Side-chain replacements in a minibinder against ribonuclease 3

The target was the RNase III domain of ribonuclease 3 from Protochlamydia amoebophila.

Target sequence: APAIEAKLGYTFKDPQLLVLAFVHRSFINENREVNQHNERLEFLGDSVLGMLISDYLYCKLPKTPEGQLSYLRSRLVEASSCVHYIQSLDLSGYLLLGKGERMNDGRGRESILADLFEAIIGAIYLDGG

Starting binder sequence: GPGETPSQREDREYQSGKAARKAREALATARSVKDPKDQLMMLEVALERFERAYGFADAERRVELQEAIDKVREAIEAGRRGEPSMPDIQ

Backbone model:
Amino acid sequence: APAIEAKLGYTFKDPQLLVLAFVHRSFINENREVNQHNERLEFLGDSVLGMLISDYLYCKLPKTPEGQLSYLRSRLVEASSCVHYIQSLDLSGYLLLGKGERMNDGRGRESILADLFEAIIGAIYLDGG
Amino acid sequence: GPGETPSQREDREYQSGKAARKAREALATARSVKDPKDQLMMLEVALERFERAYGFADAERRVELQEAIDKVREAIEAGRRGEPSMPDIQ
Repeated sequence: APAIEAKLGYTFKDPQLLVLAFVHRSFINENREVNQHNERLEFLGDSVLGMLISDYLYCKLPKTPEGQLSYLRSRLVEASSCVHYIQSLDLSGYLLLGKGERMNDGRGRESILADLFEAIIGAIYLDGG
Repeated sequence: GPGETPSQREDREYQSGKAARKAREALATARSVKDPKDQLMMLEVALERFERAYGFADAERRVELQEAIDKVREAIEAGRRGEPSMPDIQ
């Protein structure tokens, strides 16, 4: 947790939110004590990320028409961009994956990494960041 | 595919549904923007997202998604010819 928080530049008040963000659905099938995975955080984070990017684009590009802002937002929140964000933070190694996903190079898989970034955003939002 | 775990199948279906929803959001944006060039840009985003959904989908769902892909491609080609139109996809 401290290593992850240092990379994020954010310290969680509720560390359980941070842990949950890293739990892929494959993990809970093999770890009976864990009954939640990160998809609900990803759902929330998707909306939060969109809002944050919209706010950023609005402020930085005051003369840019709405259609072009919408296009730029689409590029900045797309899966490949989110993978880039996770890779630049060097966070993929902390994913909690089931054996099948680990053996299938799950930590490098685009969708899992993109969802991780959104789940982290959702977790930070809930924690008050 | 062969050797796919139940968890991998569930994740793949989740990703297909998510990409399709995001494709429909891009399409809704394309319908609402006024500049034809911006409309075309958002149709291209929608196409990319439908193609992503197709990549994750089972064979049955791929039939549905291929129809959406074909309609969006047609709209993009029409827009490039200066004849903007919106695909009939819901």

All structures and effects described here were computed, and none was measured.

The first variant, M41A/M42F, scored far below the starting design, which remained the incumbent. In binder helix 2, both methionines had rested against target Y71, and M42 also against S70. The variant could not be placed reliably, so whether the smaller alanine or the stiffer phenylalanine was responsible was unclear.

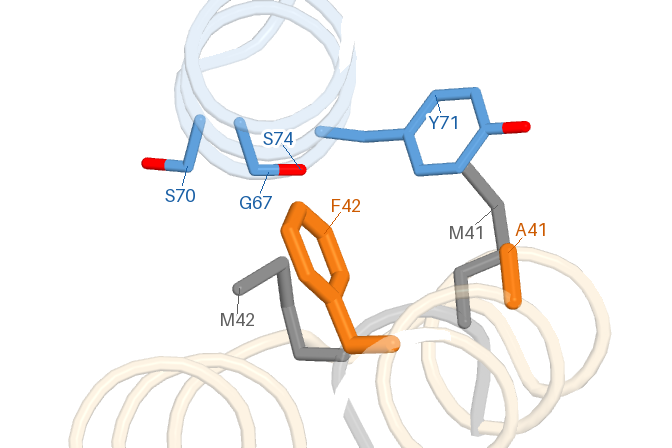
M41A/M42F near target G67, S70, Y71 and S74, with old side chains gray, new ones orange and target residues blue. Throughout, dashed lines are the polar contacts of just the one model drawn; some don't hold up in repeat predictions, and the text doesn't count them.

Y14F/D38A was predicted to be strongly deleterious. Y14, in binder helix 1, had lain against target E39 and hydrogen-bonded to E42, while D38 in helix 2 had touched target G67. Loss of the tyrosine hydroxyl may have contributed, but no dependable complex emerged and neither replacement was tested alone.

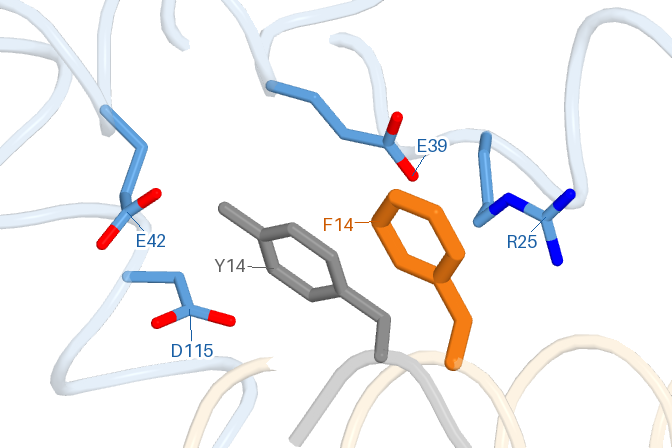
Y14F near target R25, E39, E42 and D115.

The calculation strongly disfavored E48L. This helix 2 glutamate had formed a salt bridge with target R75, despite lying near the like-charged E78. Leucine left the binding mode uncertain, suggesting that the bridge outweighed any repulsion.

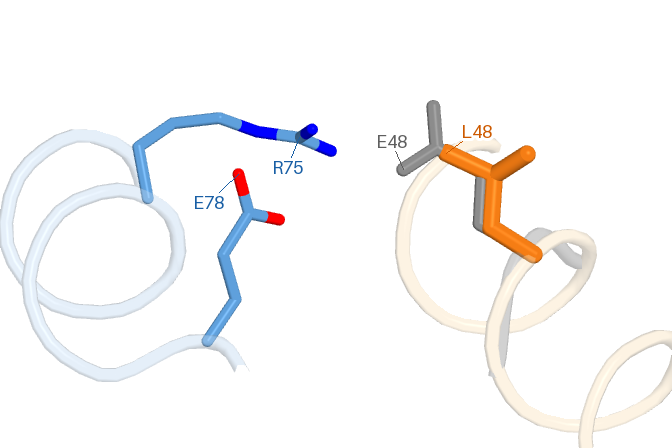
E48L, overlaid on the earlier design's pose, with target R75 and E78.

E10W/R52N had a negative predicted effect. In helix 1, tryptophan still leaned on target R25 but could not reproduce the glutamate's salt bridge to it. In helix 2, asparagine gave up the arginine's bridge to target E110. A new contact between binder F56 and target R107 apparently did not compensate.

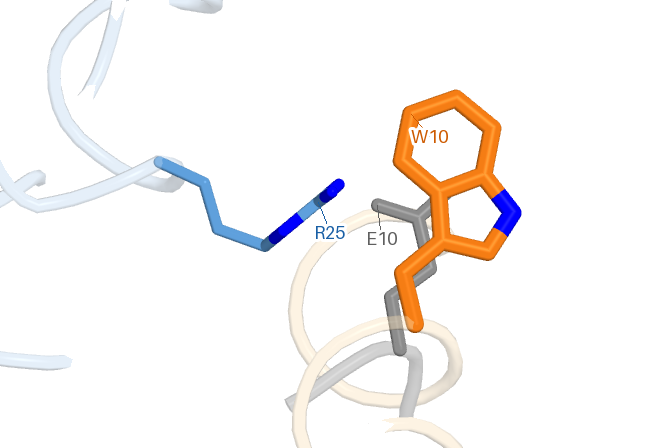
E10W beside target R25.

Q15T/K18R, in helix 1, was inferior by the score. Binder Q15 had contacted target S111 and hydrogen-bonded to D115, whereas the shorter threonine only grazed S111. Arginine kept the lysine's bridges to target E42, D115 and E118 and added D46, but binder E10 lost its packing against target R25. The losses plausibly outweighed the extra bridge.

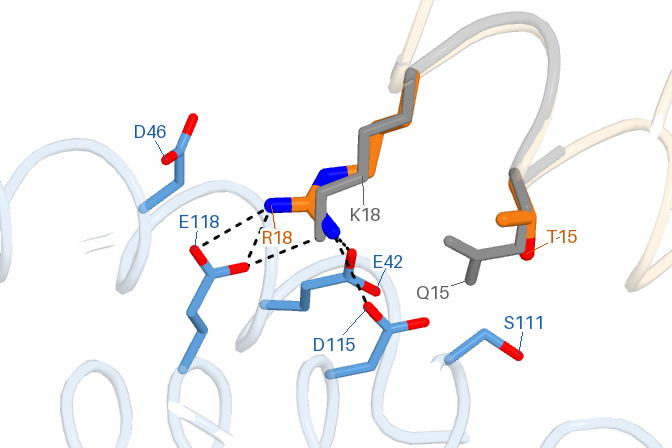
Q15T/K18R among target E42, D46, S111, D115 and E118.

S7D/M41Q scored above the starting design and became the incumbent. In helix 1, serine had only brushed the target, whereas aspartate hydrogen-bonded to target N29. Glutamine preserved the methionine's contact with target Y71 and added a hydrogen bond to Q68. Binder D38 also bonded to target Q68, and binder F56 met target R107. Either replacement could have supplied the gain.

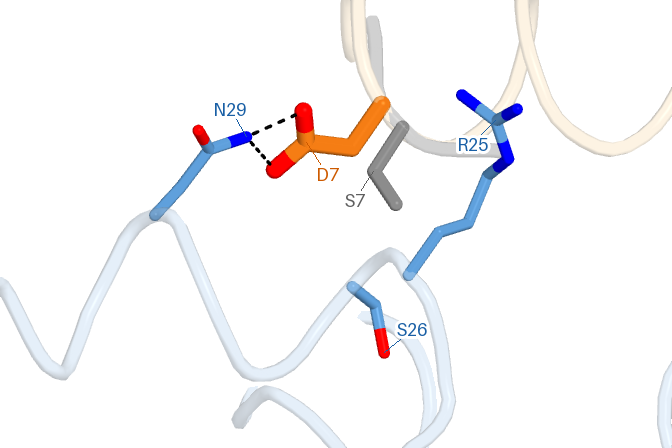
S7D near target R25, S26 and N29.

The predicted effect of D11L/D38N was strongly negative. In helix 1, leucine removed a charge close to target E39 and E101, but also a hydrogen bond to H24. Binder N38 retained contact only with target G67, and both binder hydrogen bonds to target Q68 disappeared. Packing by binder Y14 and F56 was lost too, suggesting a disturbance beyond the replaced positions.

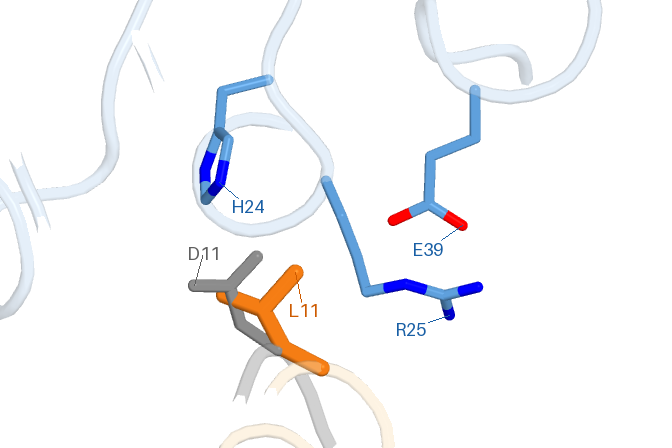
D11L near target H24, R25 and E39.

D38E/R52K was disfavored by the calculation. Both charges were conserved, yet binder residues 38 and 41 lost their hydrogen bonds to target Q68, and lysine only skimmed target E110, with which arginine had paired. Side-chain length and shape therefore seemed to matter as well as charge.

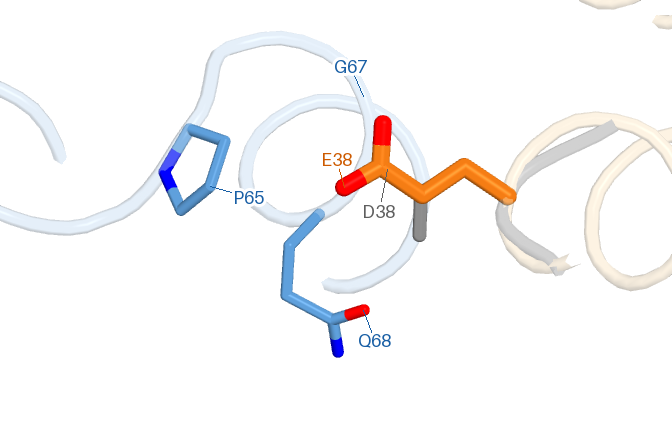
D38E near target P65, G67 and Q68.

V33F/V45I was predicted to be beneficial and was carried forward. At binder loop position 33, valine had reached only target G67, whereas phenylalanine spread across E66, G67 and S70. In helix 2, isoleucine kept the contacts with target Y71 and S74 and extended to R75. The larger hydrophobic groups probably covered this surface better, although their contributions were not separated.

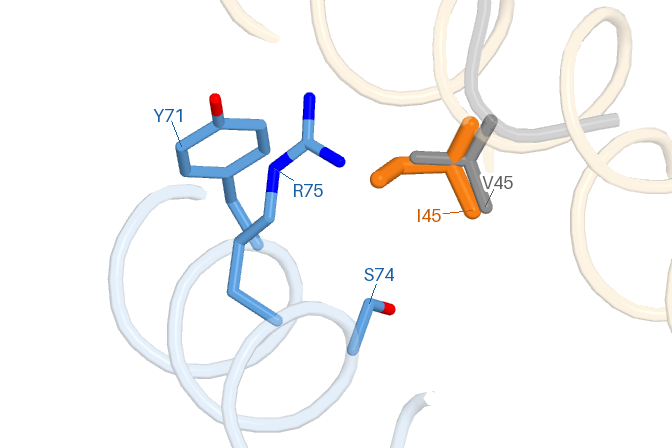
V45I near target Y71, S74 and R75.

F33R scored far below the new incumbent. Arginine made a salt bridge with target E66 and a hydrogen bond to S70, but the ring's packing vanished, as did that of binder M42 against target S70. Surface coverage appeared more valuable here than polar bonds, for which water competes.

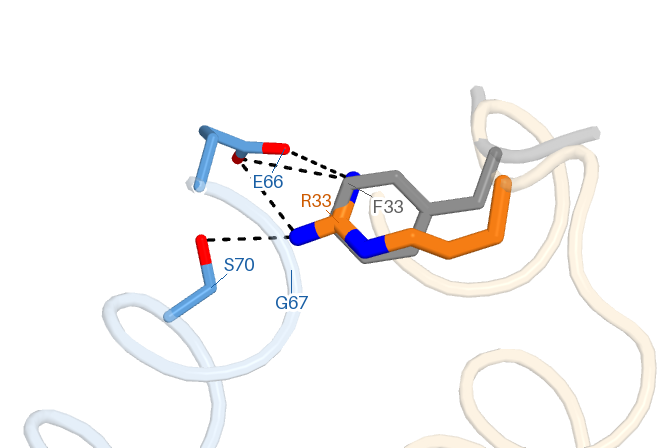
F33R near target E66, G67 and S70.

E48V/R52H was greatly inferior by the score. It removed the helix 2 partners of target R75 and E110, and the complex could not be modelled with confidence. Neither valine nor a mostly neutral histidine would be expected to sustain those salt bridges.

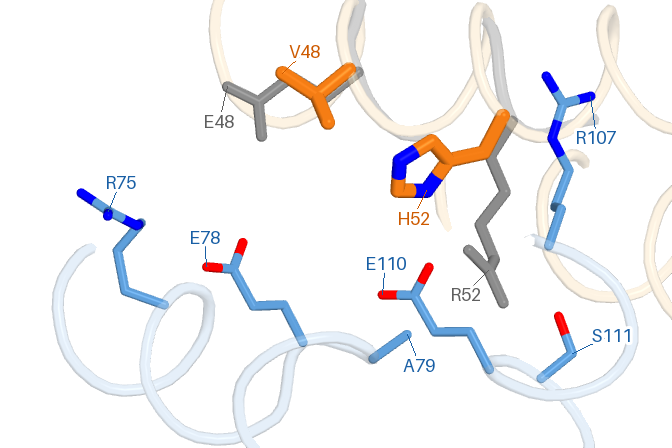
E48V/R52H with target R75, E78, A79, R107, E110 and S111.

Q8N/Q41Y was predicted to be deleterious. Shortening Q8 in binder helix 1 ended its marginal contacts with target E101 and N104. Tyrosine at binder position 41 still lay against target Y71 but lacked the glutamine's hydrogen bond to Q68, one possible source of the decline.

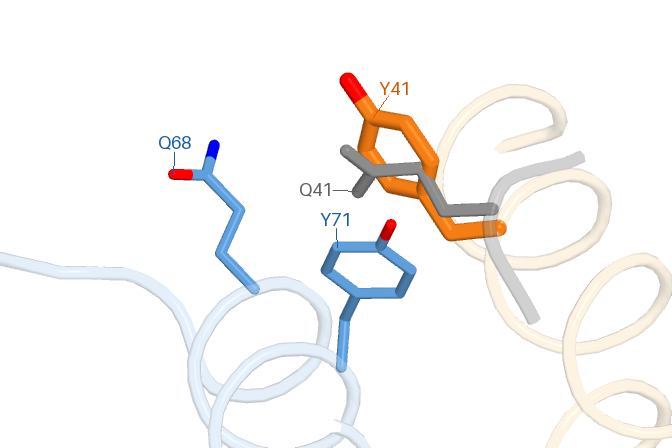
Q41Y beside target Q68 and Y71.

M42F/I45V scored below the incumbent. Phenylalanine touched target Y71 as well as S70, but the return to valine relinquished target S74 and R75, and binder D38 lost contact with target G67. This was consistent with a benefit from isoleucine, although M42F, present in a disfavored pair once again, may have carried its own cost.

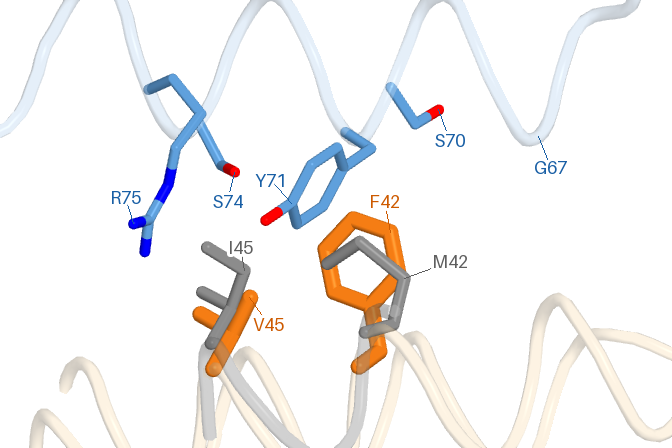
M42F/I45V with target G67, S70, Y71, S74 and R75.

D7Q was predicted to be about neutral and was not retained. Glutamine exchanged the hydrogen bond to target N29 for packing against S26. That bond thus seemed replaceable, hinting that M41Q had mattered more in the earlier pair.

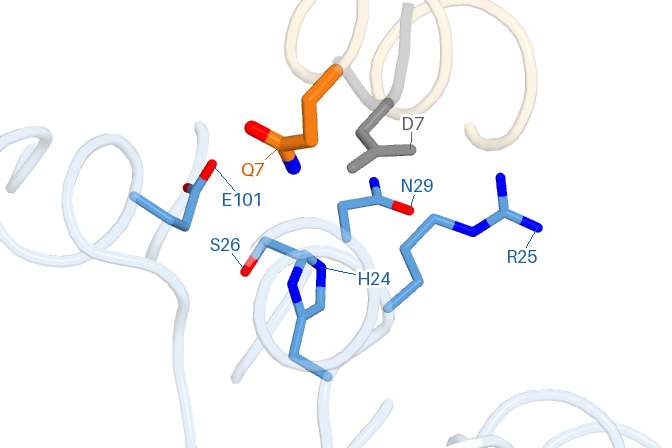
D7Q near target H24, R25, S26, N29 and E101.

Y14R was favored by the calculation, and this variant became the incumbent. Arginine maintained the tyrosine's packing against target E39 and, in place of the hydrogen bond to E42, formed salt bridges with target E39, E42 and D115. Its broad, positively charged guanidinium group probably suited this cluster of carboxylates better than a neutral hydroxyl.

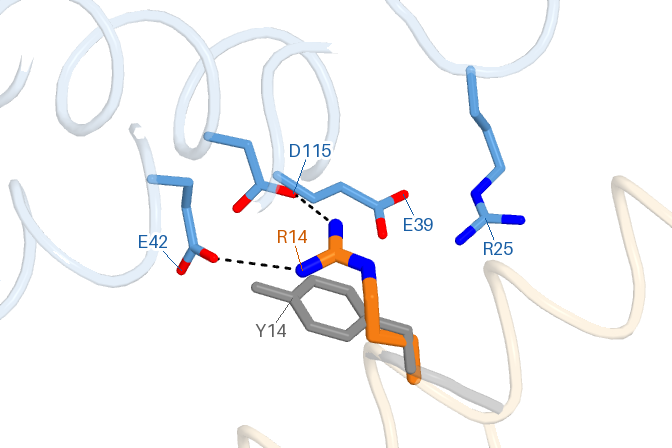
Y14R near target R25, E39, E42 and D115.

For Q15G, the predicted effect was negative. Glycine abolished the packing against target S111 and the hydrogen bond to D115, and new contacts by binder D7, D11 and Q41 did not make up the difference. Its flexibility may also have destabilized helix 1.

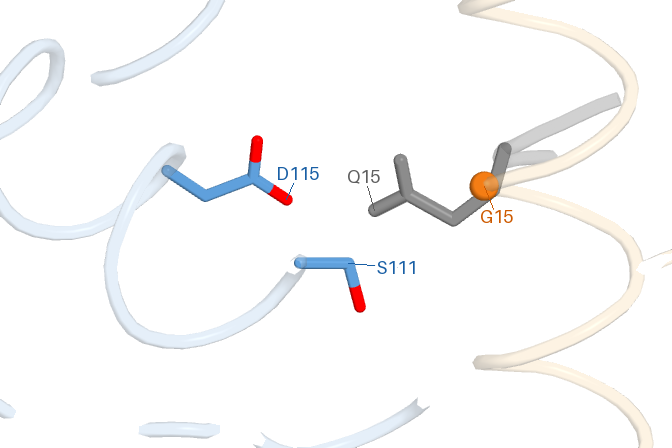
Q15G beside target S111 and D115.

K22A scored far below the incumbent. Truncating this helix 1 lysine eliminated its salt bridge with target D46. Hydrogen bonds appeared from binder Q41 to target Q68 and from binder R49 to the backbone of target S74, but were apparently a poor substitute for a positive charge at the acidic patch.

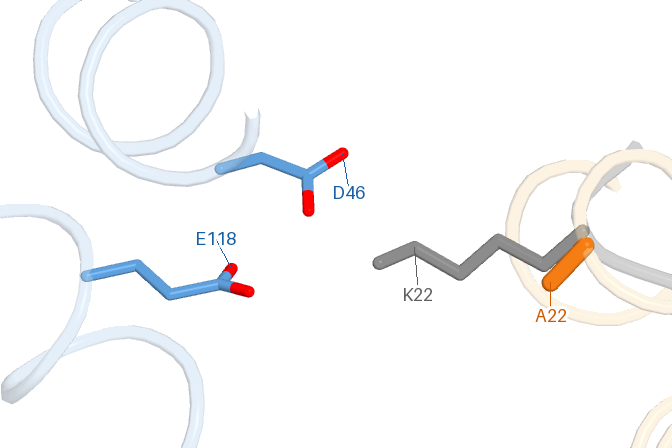
K22A near target D46 and E118.

E48M/R52V had a large negative predicted effect. Hydrophobic groups replaced the partners of target R75 and E110, and no trustworthy binding mode was found. As with leucine and valine at binder position 48, the missing carboxylate was a likely cause.

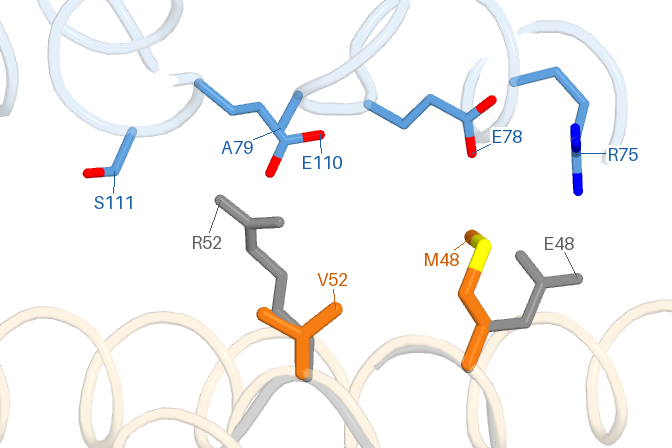
E48M/R52V, overlaid on the earlier design's pose, with target R75, E78, A79, E110 and S111.

D11E/E48D was inferior to the incumbent by the score. The longer acid at binder position 11 remained near target E39 and also approached D115, presumably adding repulsion. The shorter acid at position 48 lost the bridge to target R75, suggesting that the charge needed the reach of glutamate.

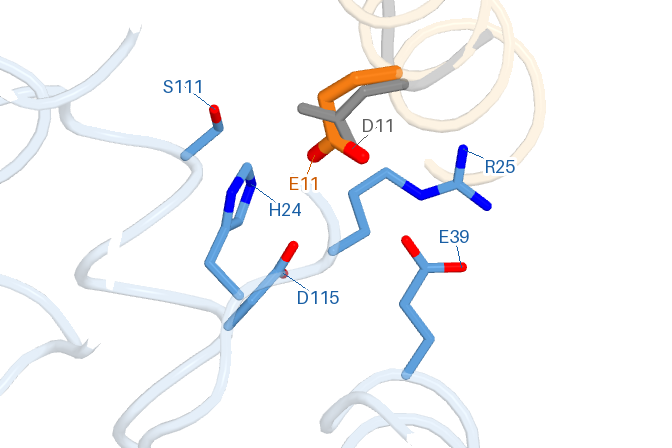
D11E near target H24, R25, E39, S111 and D115.

The best design overall was S7D/Y14R/V33F/M41Q/V45I, which scored far above the starting design and had a confidently predicted interface.

Final binder sequence: GPGETPDQREDRERQSGKAARKAREALATARSFKDPKDQLQMLEIALERFERAYGFADAERRVELQEAIDKVREAIEAGRRGEPSMPDIQ

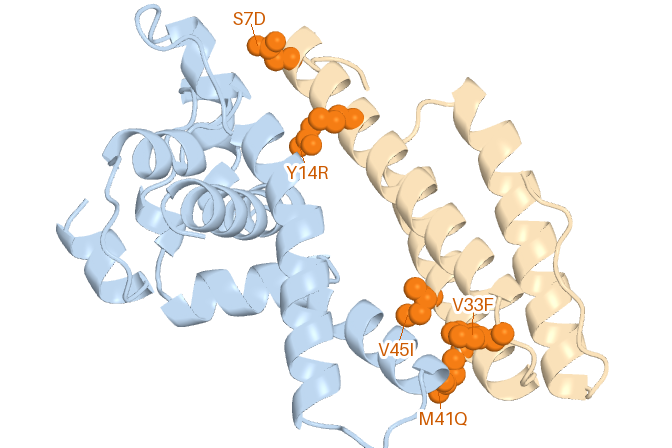
The whole final complex, with the target pale blue, the binder pale orange and side chains that differ from the start as orange spheres.

The predictions favored a binder whose helix 1 presented long cationic side chains, R14, K18 and K22, to the acidic target patch of E39, E42, D46, D115 and E118. Alongside them, binder Q15 hydrogen-bonded to target D115 and binder E10 paired with target R25. In helix 2, the preferred residues were glutamate at 48 for target R75 and arginine at 52 for target E110. The target surface from E66 to R75 was best matched by hydrophobic packing from binder F33, M42 and I45, with D38 and Q41 beside them, while binder position 7 accepted aspartate or glutamine.

The predictions argued most directly against removing the charge at binder position 22 or 48, exchanging the ring at 33 for arginine, or placing glycine at 15. Paired replacements gave less direct grounds for avoiding shorter side chains at 48 and 52 or longer acids at 11 and 38, even with the charge preserved.